A tyrosine in a surface loop stood out at the binding site, an aromatic ring with a polar tip set between a methionine-bearing helix and a second tyrosine. It belonged to the target, a nitroreductase domain-containing protein from Eubacteriales. All structures and binding outcomes described here were predicted computationally, and none was measured.

Target sequence: MNQTIEVILKRKGTMSYTSQQICESDMEIIISAGIAGPTARNLQTRHFTIVQNKELLQQIDNGVRILMGAPTEYNALYGAPSLIITSAPIENAPFADQDCAAAVENMSLAATSLGLGSRYVVSPTRFIESEAGKTVQQALGIPQGYRCVACLIVGYDADPSQTPVSRNMDVVNYVK

Starting binder sequence: GREQMTENLSQFSDSQLLELQAQMYEEREENAEKNKSEKLTEFYEMFIEVVDEILEEQKKARQ

Structure prediction before any mutation:
């Protein structure tokens, strides 16, 4: 049985996390996987910001809640102790979405292979790019002229009984 | 409330709103299964509806 295929097939959007932080060596592996993702024309202009600062994570979560008019029990980060932000140039980067999506998927597979949970999340991107998020964006060190494109939360799965969503296999045809 | 949500979300493009709405659909399903929070259910349903209204209004404005 191929270990790579096992990881790909068991990856899930983890819905709850413990507060335990990812060690430096595991995070380095995850980011290396993201960097290894392909980019259009091999331009490699993506930027990766790793947020593990509890106060900044709380600011992002609160900012999303306010932006969306969500109740106090809403948690945009699902309790995850780490948020990875992918960003790309605003100008001259027509494939930024595809490039960042490839990086995020690689990072999710690397996290799965390490026994970690991860989840693609959209609402932090919206907050960080909003007027209300400008101060937080400066604190994140996202390069000038860049925009937040896609976010991945990563941490230890608090509910390991959660299984991947069922997959629609009715989307394939062969031409032989 | 609803008015503030509409004001906040109206600053986003159609594609940004659709992406957020897609995430809210997923989170609504998860809440129904695990948390079963009535407040979160009401929030998700309002959010989805508000996005639909904004998108319809923006479509009319282009005509």
């Amino acid at each position: 049985m191929n270990q790579t295929i096992e990881v790909i097939l068991k990856r899930k959007g983890t819905m709850s996390y413990t507060s335990q932080q990812i060690c430096e060596s595991d995070m380095e592996i995850i980011i290396s996987a993201g960097i290894a993702g392909p980019t259009a024309r091999n331009l490699q202009t993506r930027h990766f910001t790793i947020v593990q600062n509890k106060e900044l994570l709380q600011q992002i979560d609160n900012g999303v809640r306010i932006l969306m008019g969500a109740p106090t029990e809403y948690n945009a980060l699902y309790g995850a102790p780490s948020l990875i932000i992918t960003s790309a140039p605003i100008e001259n980067a027509p494939f930024a979405d595809q490039d960042c999506a490839a990086a995020v998927e690689n990072m999710s597979l690397a996290a799965t292979s390490l026994g970690l949970g991860s989840r693609y999340v959209v609402s932090p991107t919206r907050f960080i790019e909003s007027e209300a998020g400008k101060t937080v964006q400066q604190a994140l060190g996202i390069p000038q002229g860049y925009r937040c494109v896609a976010c991945l939360i990563v941490g230890y799965d608090a509910d390991p009984s959660q299984t991947p969503v069922s997959r629609n296999m009715d989307v394939v045809n062969y031409v032989k | 409330g609803r008015e503030q949500m509409t004001e906040n979300l109206s600053q986003f493009s159609d594609s940004q709103l659709l992406e957020l709405q897609a995430q809210m659909y997923e989170e609504r399903e998860e809440n129904a299964e695990k948390n079963k929070s009535e407040k979160l259910t009401e929030f998700y349903e309002m959010f989805i509806e508000v996005v639909d209204e904004i998108l319809e209004e923006q479509k009319k404005a282009r005509q």

The binder was a 63-residue minibinder with three helices. Its second and third helices flanked that tyrosine, the target's Tyr74, while its first helix reached the target's Leu67. Each variant made one swap in the best design so far and was compared with that design.

## Variant 1: E19I

E19I replaced a glutamate in the binder's second helix that rested against the target's Val122. The swap was predicted to impair binding. Isoleucine still touched Val122, but the binder's Gln16 and Leu20 lost contact with the target's Arg126, and its Asn8 lost a hydrogen bond. Although other contacts formed, the branched side chain may have shifted the helix into a poorer fit.

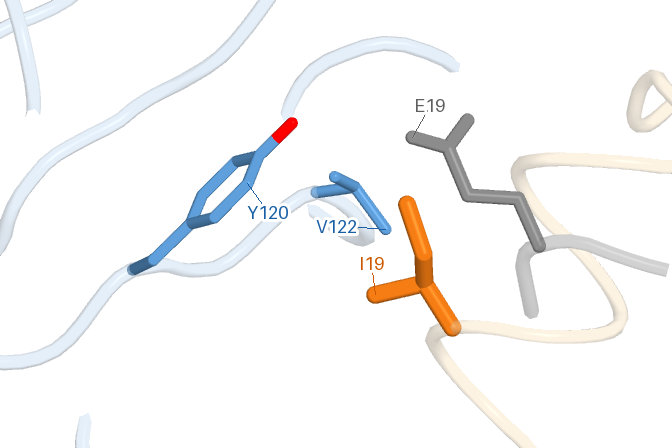
E19I beside the target's Tyr120 and Val122, with the old side chain in gray, the new one in orange and target residues in blue. Dashes in these pictures mark polar contacts in a single prediction; the text follows the consensus of the predictions, so the two can differ.

## Variant 2: T41I

T41I altered a threonine in the third helix that had no lasting contact with the target. It was predicted to be neutral. Isoleucine did not engage the target either, so its extra hydrophobic surface presumably had nothing to bind, and threonine was retained.

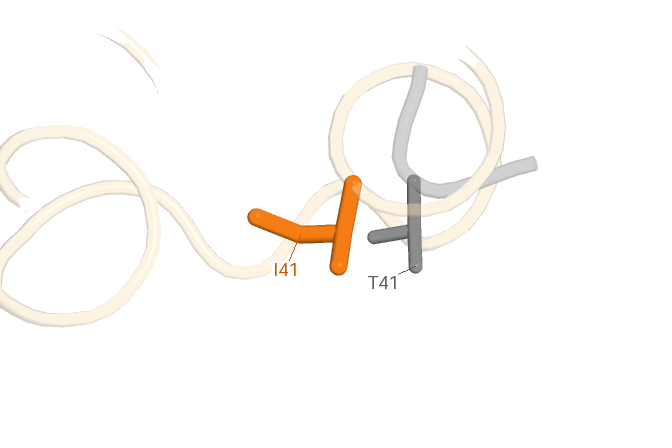
T41I, with no target residue near enough to be drawn.

## Variant 3: E26W

In the second helix, E26W removed a glutamate that formed a salt bridge with the target's Arg119. Computed binding was essentially unchanged. Tryptophan lay against the target's Val165 instead, and the binder's Glu19 paired with the target's Arg126. These gains may have offset the lost bridge, but the swap was not adopted.

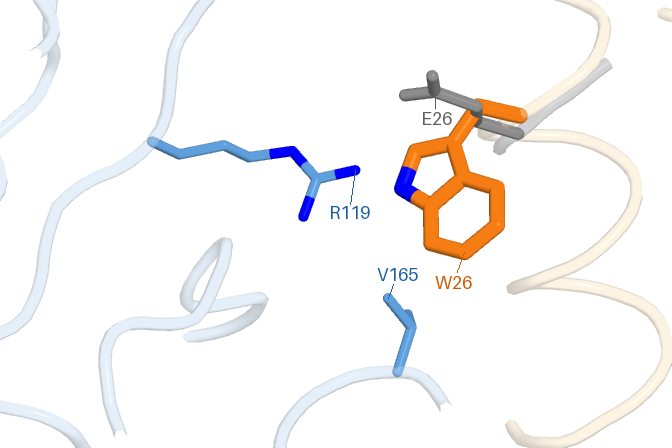
E26W with the target's Arg119 and Val165.

## Variant 4: F43I

F43I exchanged a third-helix phenylalanine whose ring lay across the target's Met68, Gly69, Ala70, Pro71 and Tyr74. This variant underperformed in silico by a wide margin. Isoleucine reached only Ala70 and Pro71. Although it too is hydrophobic, it apparently lacked the length and flat face needed to cover the surface between Met68 and Tyr74.

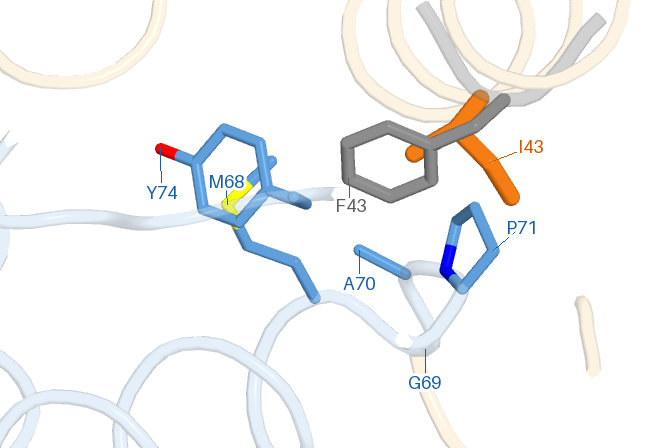
F43I with the target's Met68, Gly69, Ala70, Pro71 and Tyr74.

## Variant 5: Q11S

Q11S shortened a first-helix glutamine that only grazed the target's Leu67, Ser130 and Glu131. Computed binding went down. Serine made no persistent contact, and the binder's Leu20 came away from the target's Val122. The longer side chain may have helped seat this end of the binder, though such faint contacts did not fully explain the result.

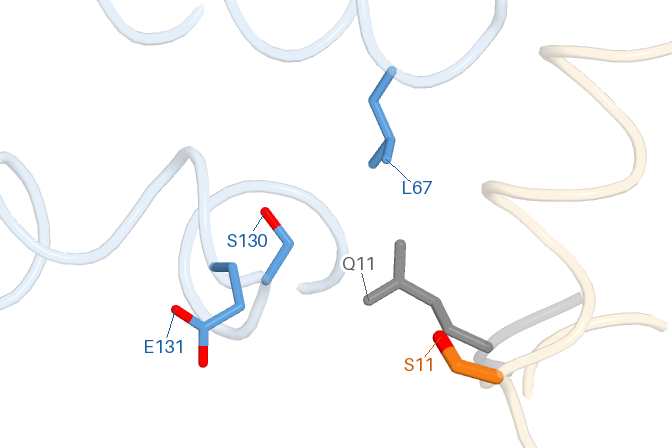
Q11S with the target's Leu67, Ser130 and Glu131.

## Variant 6: N8I

N8I replaced a first-helix asparagine that touched the target's Leu67 and hydrogen-bonded to the backbone of Ile66 and Leu67. The swap was predicted to be strongly deleterious. Isoleucine stayed against Leu67, but its side chain could not form those bonds. The binder's Phe12 also parted from Leu67, and its Met24 from the target's Met68. The asparagine amide had probably anchored the binder by satisfying exposed backbone groups at the end of a target helix.

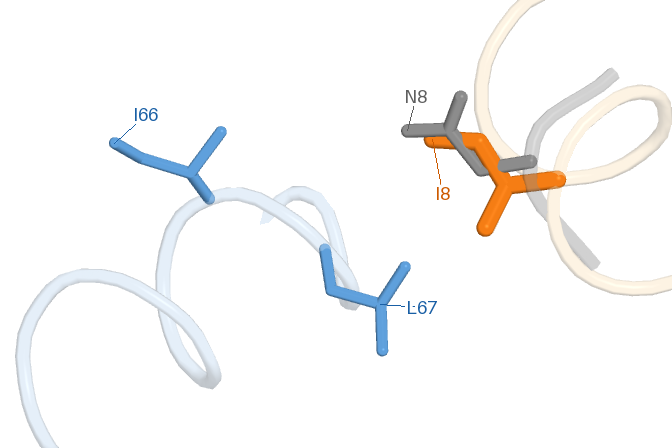
N8I with the target's Ile66 and Leu67.

## Variant 7: K34F

Late in the second helix, K34F exchanged a lysine that made a salt bridge with the target's Asp159. The change was computed to be favorable, and this variant became the best design so far. Phenylalanine settled against the target's Met15, whose flexible, sulfur-containing side chain suits an aromatic partner. This contact may have been worth more than an ion pair competing with water.

The rest of the helix also adjusted, which may have contributed. The binder's Gln16 and Glu19 gained a backbone hydrogen bond and a salt bridge, respectively, with the target's Arg126, while its Glu26 lost the bridge to the target's Arg119.

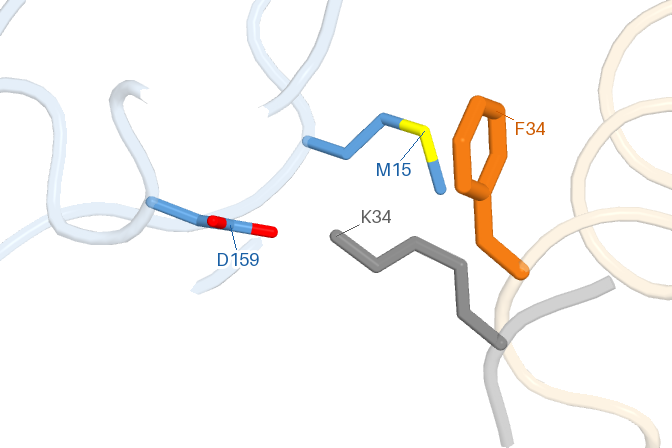
K34F with the target's Met15 and Asp159.

## Variant 8: E19G

With Phe34 now in place, E19G removed the glutamate side chain that touched the target's Val122 and paired with its Arg126. The predicted effect was neutral, so glutamate stayed. Glycine scarcely met either residue, suggesting that these contacts contributed little. The earlier penalty with isoleucine, albeit in a different background, thus more likely reflected the added branching than the missing charge.

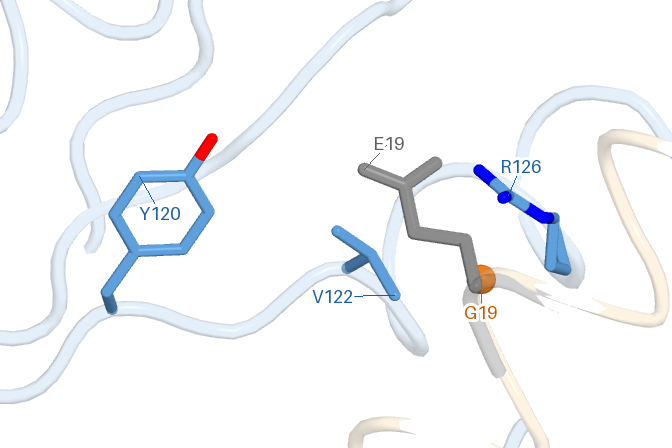
E19G with the target's Tyr120, Val122 and Arg126.

## Variant 9: E27L

E27L replaced a second-helix glutamate that lay against the target's Tyr74 and hydrogen-bonded to both Tyr74 and Tyr78. The variant underperformed in silico. Leucine only brushed those tyrosines and the target's Arg119, while the binder's Gln23 traded a hydrogen bond with the target's Ser123 for one with the Tyr120 backbone. Despite its aromatic rings, this patch seemed to call for a side chain able to hydrogen-bond.

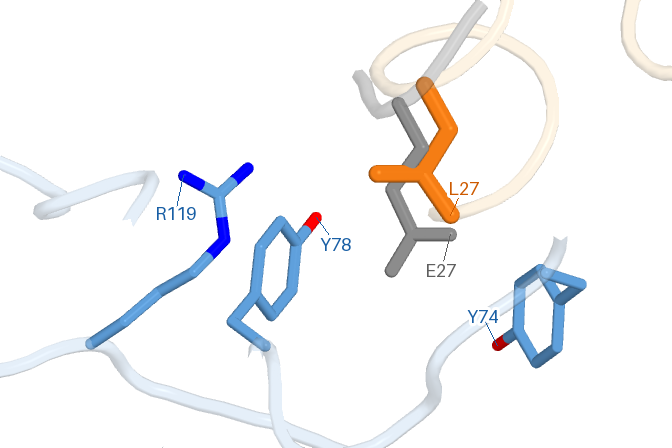
E27L with the target's Tyr74, Tyr78 and Arg119.

## Variant 10: F12Y

F12Y added a hydroxyl to a phenylalanine in the loop after the first helix, where the ring contacted the target's Leu67 and Arg126. Computed binding stayed about level, and the swap was not kept. Tyrosine preserved both contacts and added a hydrogen bond to the Arg126 backbone. That bond may only have repaid the cost of taking the hydroxyl out of water.

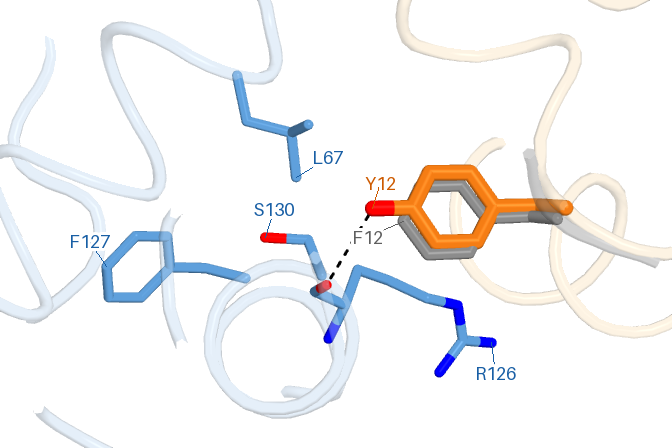
F12Y with the target's Leu67, Arg126, Phe127 and Ser130.

## Variant 11: E30R

E30R reversed the charge of a second-helix glutamate that touched the target's Met15 and formed a salt bridge with its Arg119. This was computed to be unfavorable. Arginine kept the Met15 contact and reached the target's Val165 and Thr163 backbone, while the binder's Glu26 took over the bridge. However, the binder's Phe34 moved from Met15 to the target's Gln162. That displacement and a positive charge near Arg119 plausibly outweighed the new contacts.

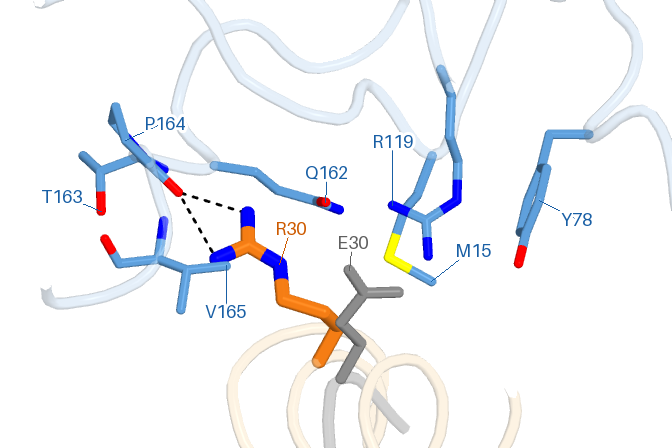
E30R with the target's Met15, Arg119, Thr163 and Val165 among the surrounding residues.

## Variant 12: Q16F

Early in the second helix, Q16F replaced a glutamine that leaned on the target's Arg126 and shared a backbone hydrogen bond with it. The swap was predicted to be deleterious. Phenylalanine retained both interactions and also met the target's Glu129. The contacts offered no clear explanation, although a bulky ring may have been poorly suited to these charged neighbors.

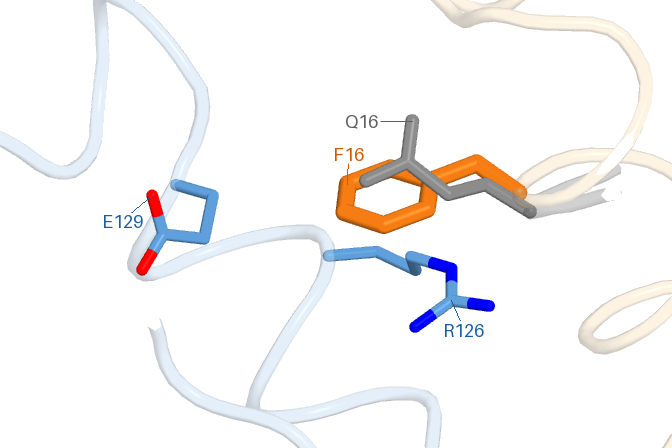
Q16F with the target's Arg126 and Glu129.

## Variant 13: R28Y

R28Y changed a second-helix arginine that did not consistently touch the target. The variant performed much like the best design so far in silico and was set aside. Tyrosine found no partner either, which probably explained the indifference. The neighboring binder residue, Glu27, merely shifted its packing from the target's Tyr74 to Tyr78.

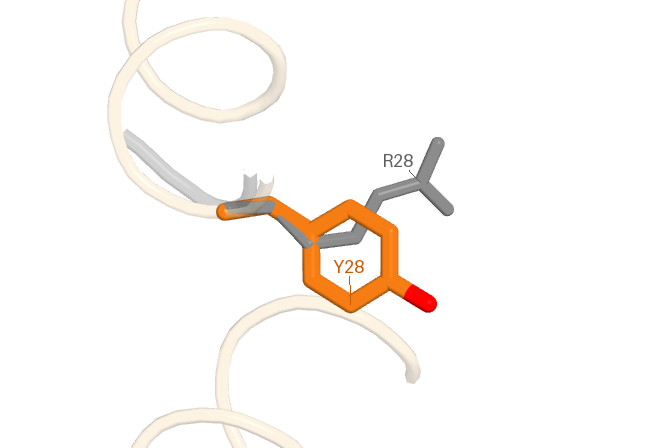
R28Y, with no target residue close enough to appear.

## Variant 14: Q16L

Q16L put leucine in place of the glutamine that lay along the target's Arg126 and bonded to it through the backbone. It was predicted to be neutral and was not carried forward. Leucine maintained both interactions, though the binder's Leu20 lost touch with Arg126. Since a hydrogen bond from the binder's backbone needs no particular side chain, the glutamine amide appeared dispensable, and size or shape may have been the difficulty with phenylalanine.

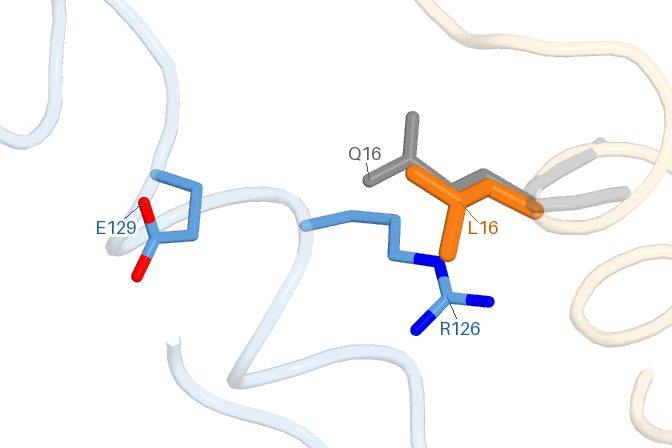
Q16L with the target's Arg126 and Glu129.

## Variant 15: Y44K

Y44K exchanged a third-helix tyrosine that rested against the target's Tyr74. Computed binding went down. Lysine did not hold on to the target, and the second helix rearranged: the binder's Phe34 reached the target's Tyr78, while its Glu19 and Gln23 lost their packing against the target's Val122. Contact between the tyrosine rings had probably helped hold the helices in register, a role that a flexible, charged chain did not fill.

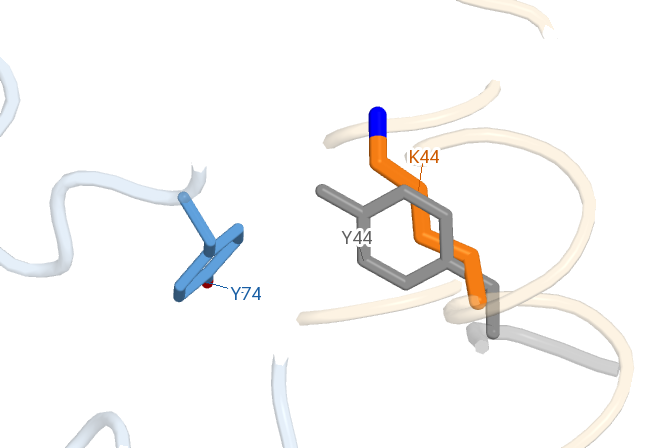
Y44K with the target's Tyr74.

## Variant 16: E19P

E19P introduced proline in place of the glutamate that contacted the target's Val122 and formed a salt bridge with Arg126. Computed binding hardly moved, and glutamate was again retained. Like glycine, proline made only glancing contact with those residues. Its tolerance was notable, since proline often disrupts helices, and it supported the inference that this position needed neither charge nor close packing.

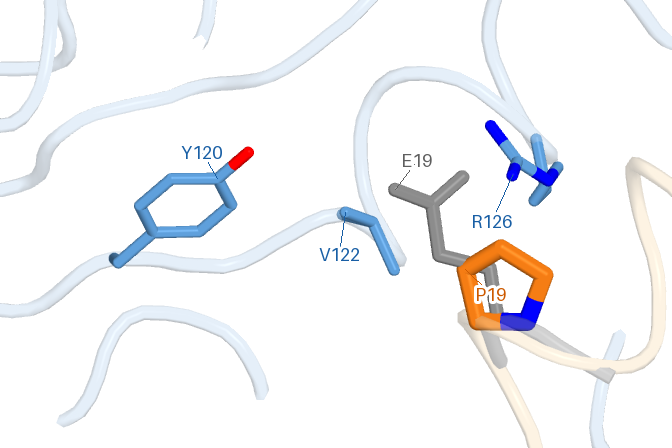
E19P with the target's Tyr120, Val122 and Arg126.

## Variant 17: E27R

E27R reversed the charge of the glutamate that touched the target's Tyr74 and hydrogen-bonded to Tyr74 and Tyr78. The swap was predicted to improve binding and was kept. Arginine lay against both tyrosines, hydrogen-bonded to Tyr78, and reached the backbone of the target's Asn75 and Ala76. Nearby, the binder's Met24 gained contact with Tyr74 and its Glu30 bonded to Tyr78, while its Gln23 exchanged bonds with the target's Ser123 for one with the Tyr120 backbone.

Arginine can both lie along aromatic rings and donate hydrogen bonds to backbone carbonyls. That combination would account for the order at this position: leucine offered no side-chain hydrogen bonds, glutamate bonded to the tyrosines, and arginine also engaged the loop between them.

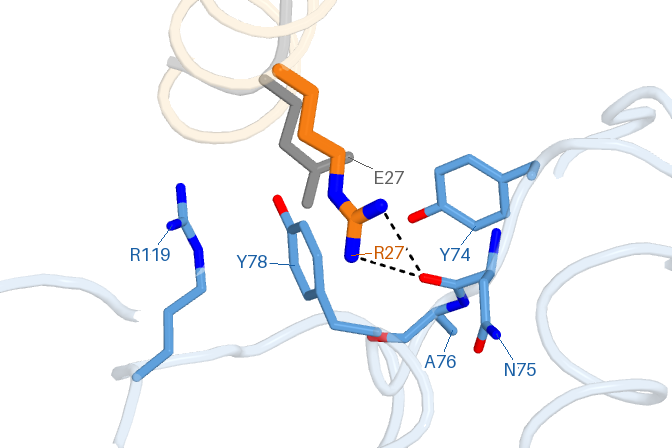
E27R with the target's Tyr74, Asn75, Ala76, Tyr78 and Arg119.

## Final design and target preferences

The best design overall carried K34F and E27R. It outperformed the starting binder in silico, and its interface was predicted with confidence.

Final binder sequence: GREQMTENLSQFSDSQLLELQAQMYERREENAEFNKSEKLTEFYEMFIEVVDEILEEQKKARQ

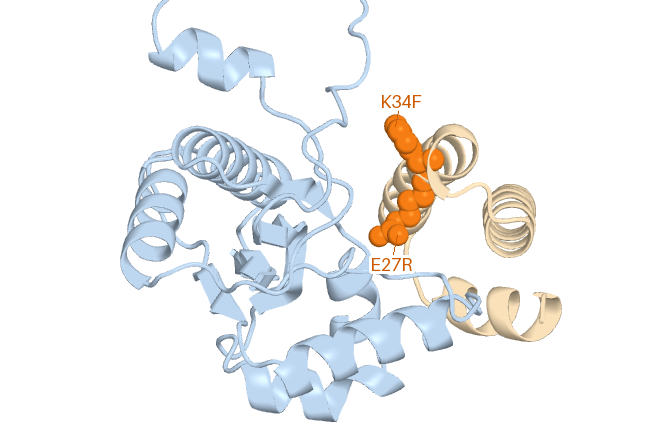
The final complex, with the target in pale blue, the binder in pale orange and the side chains that differ from the start as orange spheres.

The predictions favored two anchors above all: an asparagine at binder position 8, hydrogen-bonded to the target backbone at Leu67, and a broad aromatic ring at position 43, spanning the target's Met68 to Pro71 and Tyr74. Isoleucine at either position caused a large computed loss. They also favored tyrosine at position 44 against the target's Tyr74, arginine at 27 along the Tyr74 to Tyr78 loop, glutamate at 30 opposite Arg119, and phenylalanine at 34 against Met15.

Elsewhere the modelled interface was more permissive. Binder position 12 accepted phenylalanine or tyrosine, the salt bridges from positions 19 and 26 appeared dispensable, and the swaps at noncontacting positions 28 and 41 made little difference. The predictions argued against serine at 11, phenylalanine at 16, isoleucine at 19, leucine at 27, arginine at 30 and lysine at 44. Overall, they favored aromatic rings against the target's methionines and Tyr74, together with polar side chains long enough to reach its exposed backbone.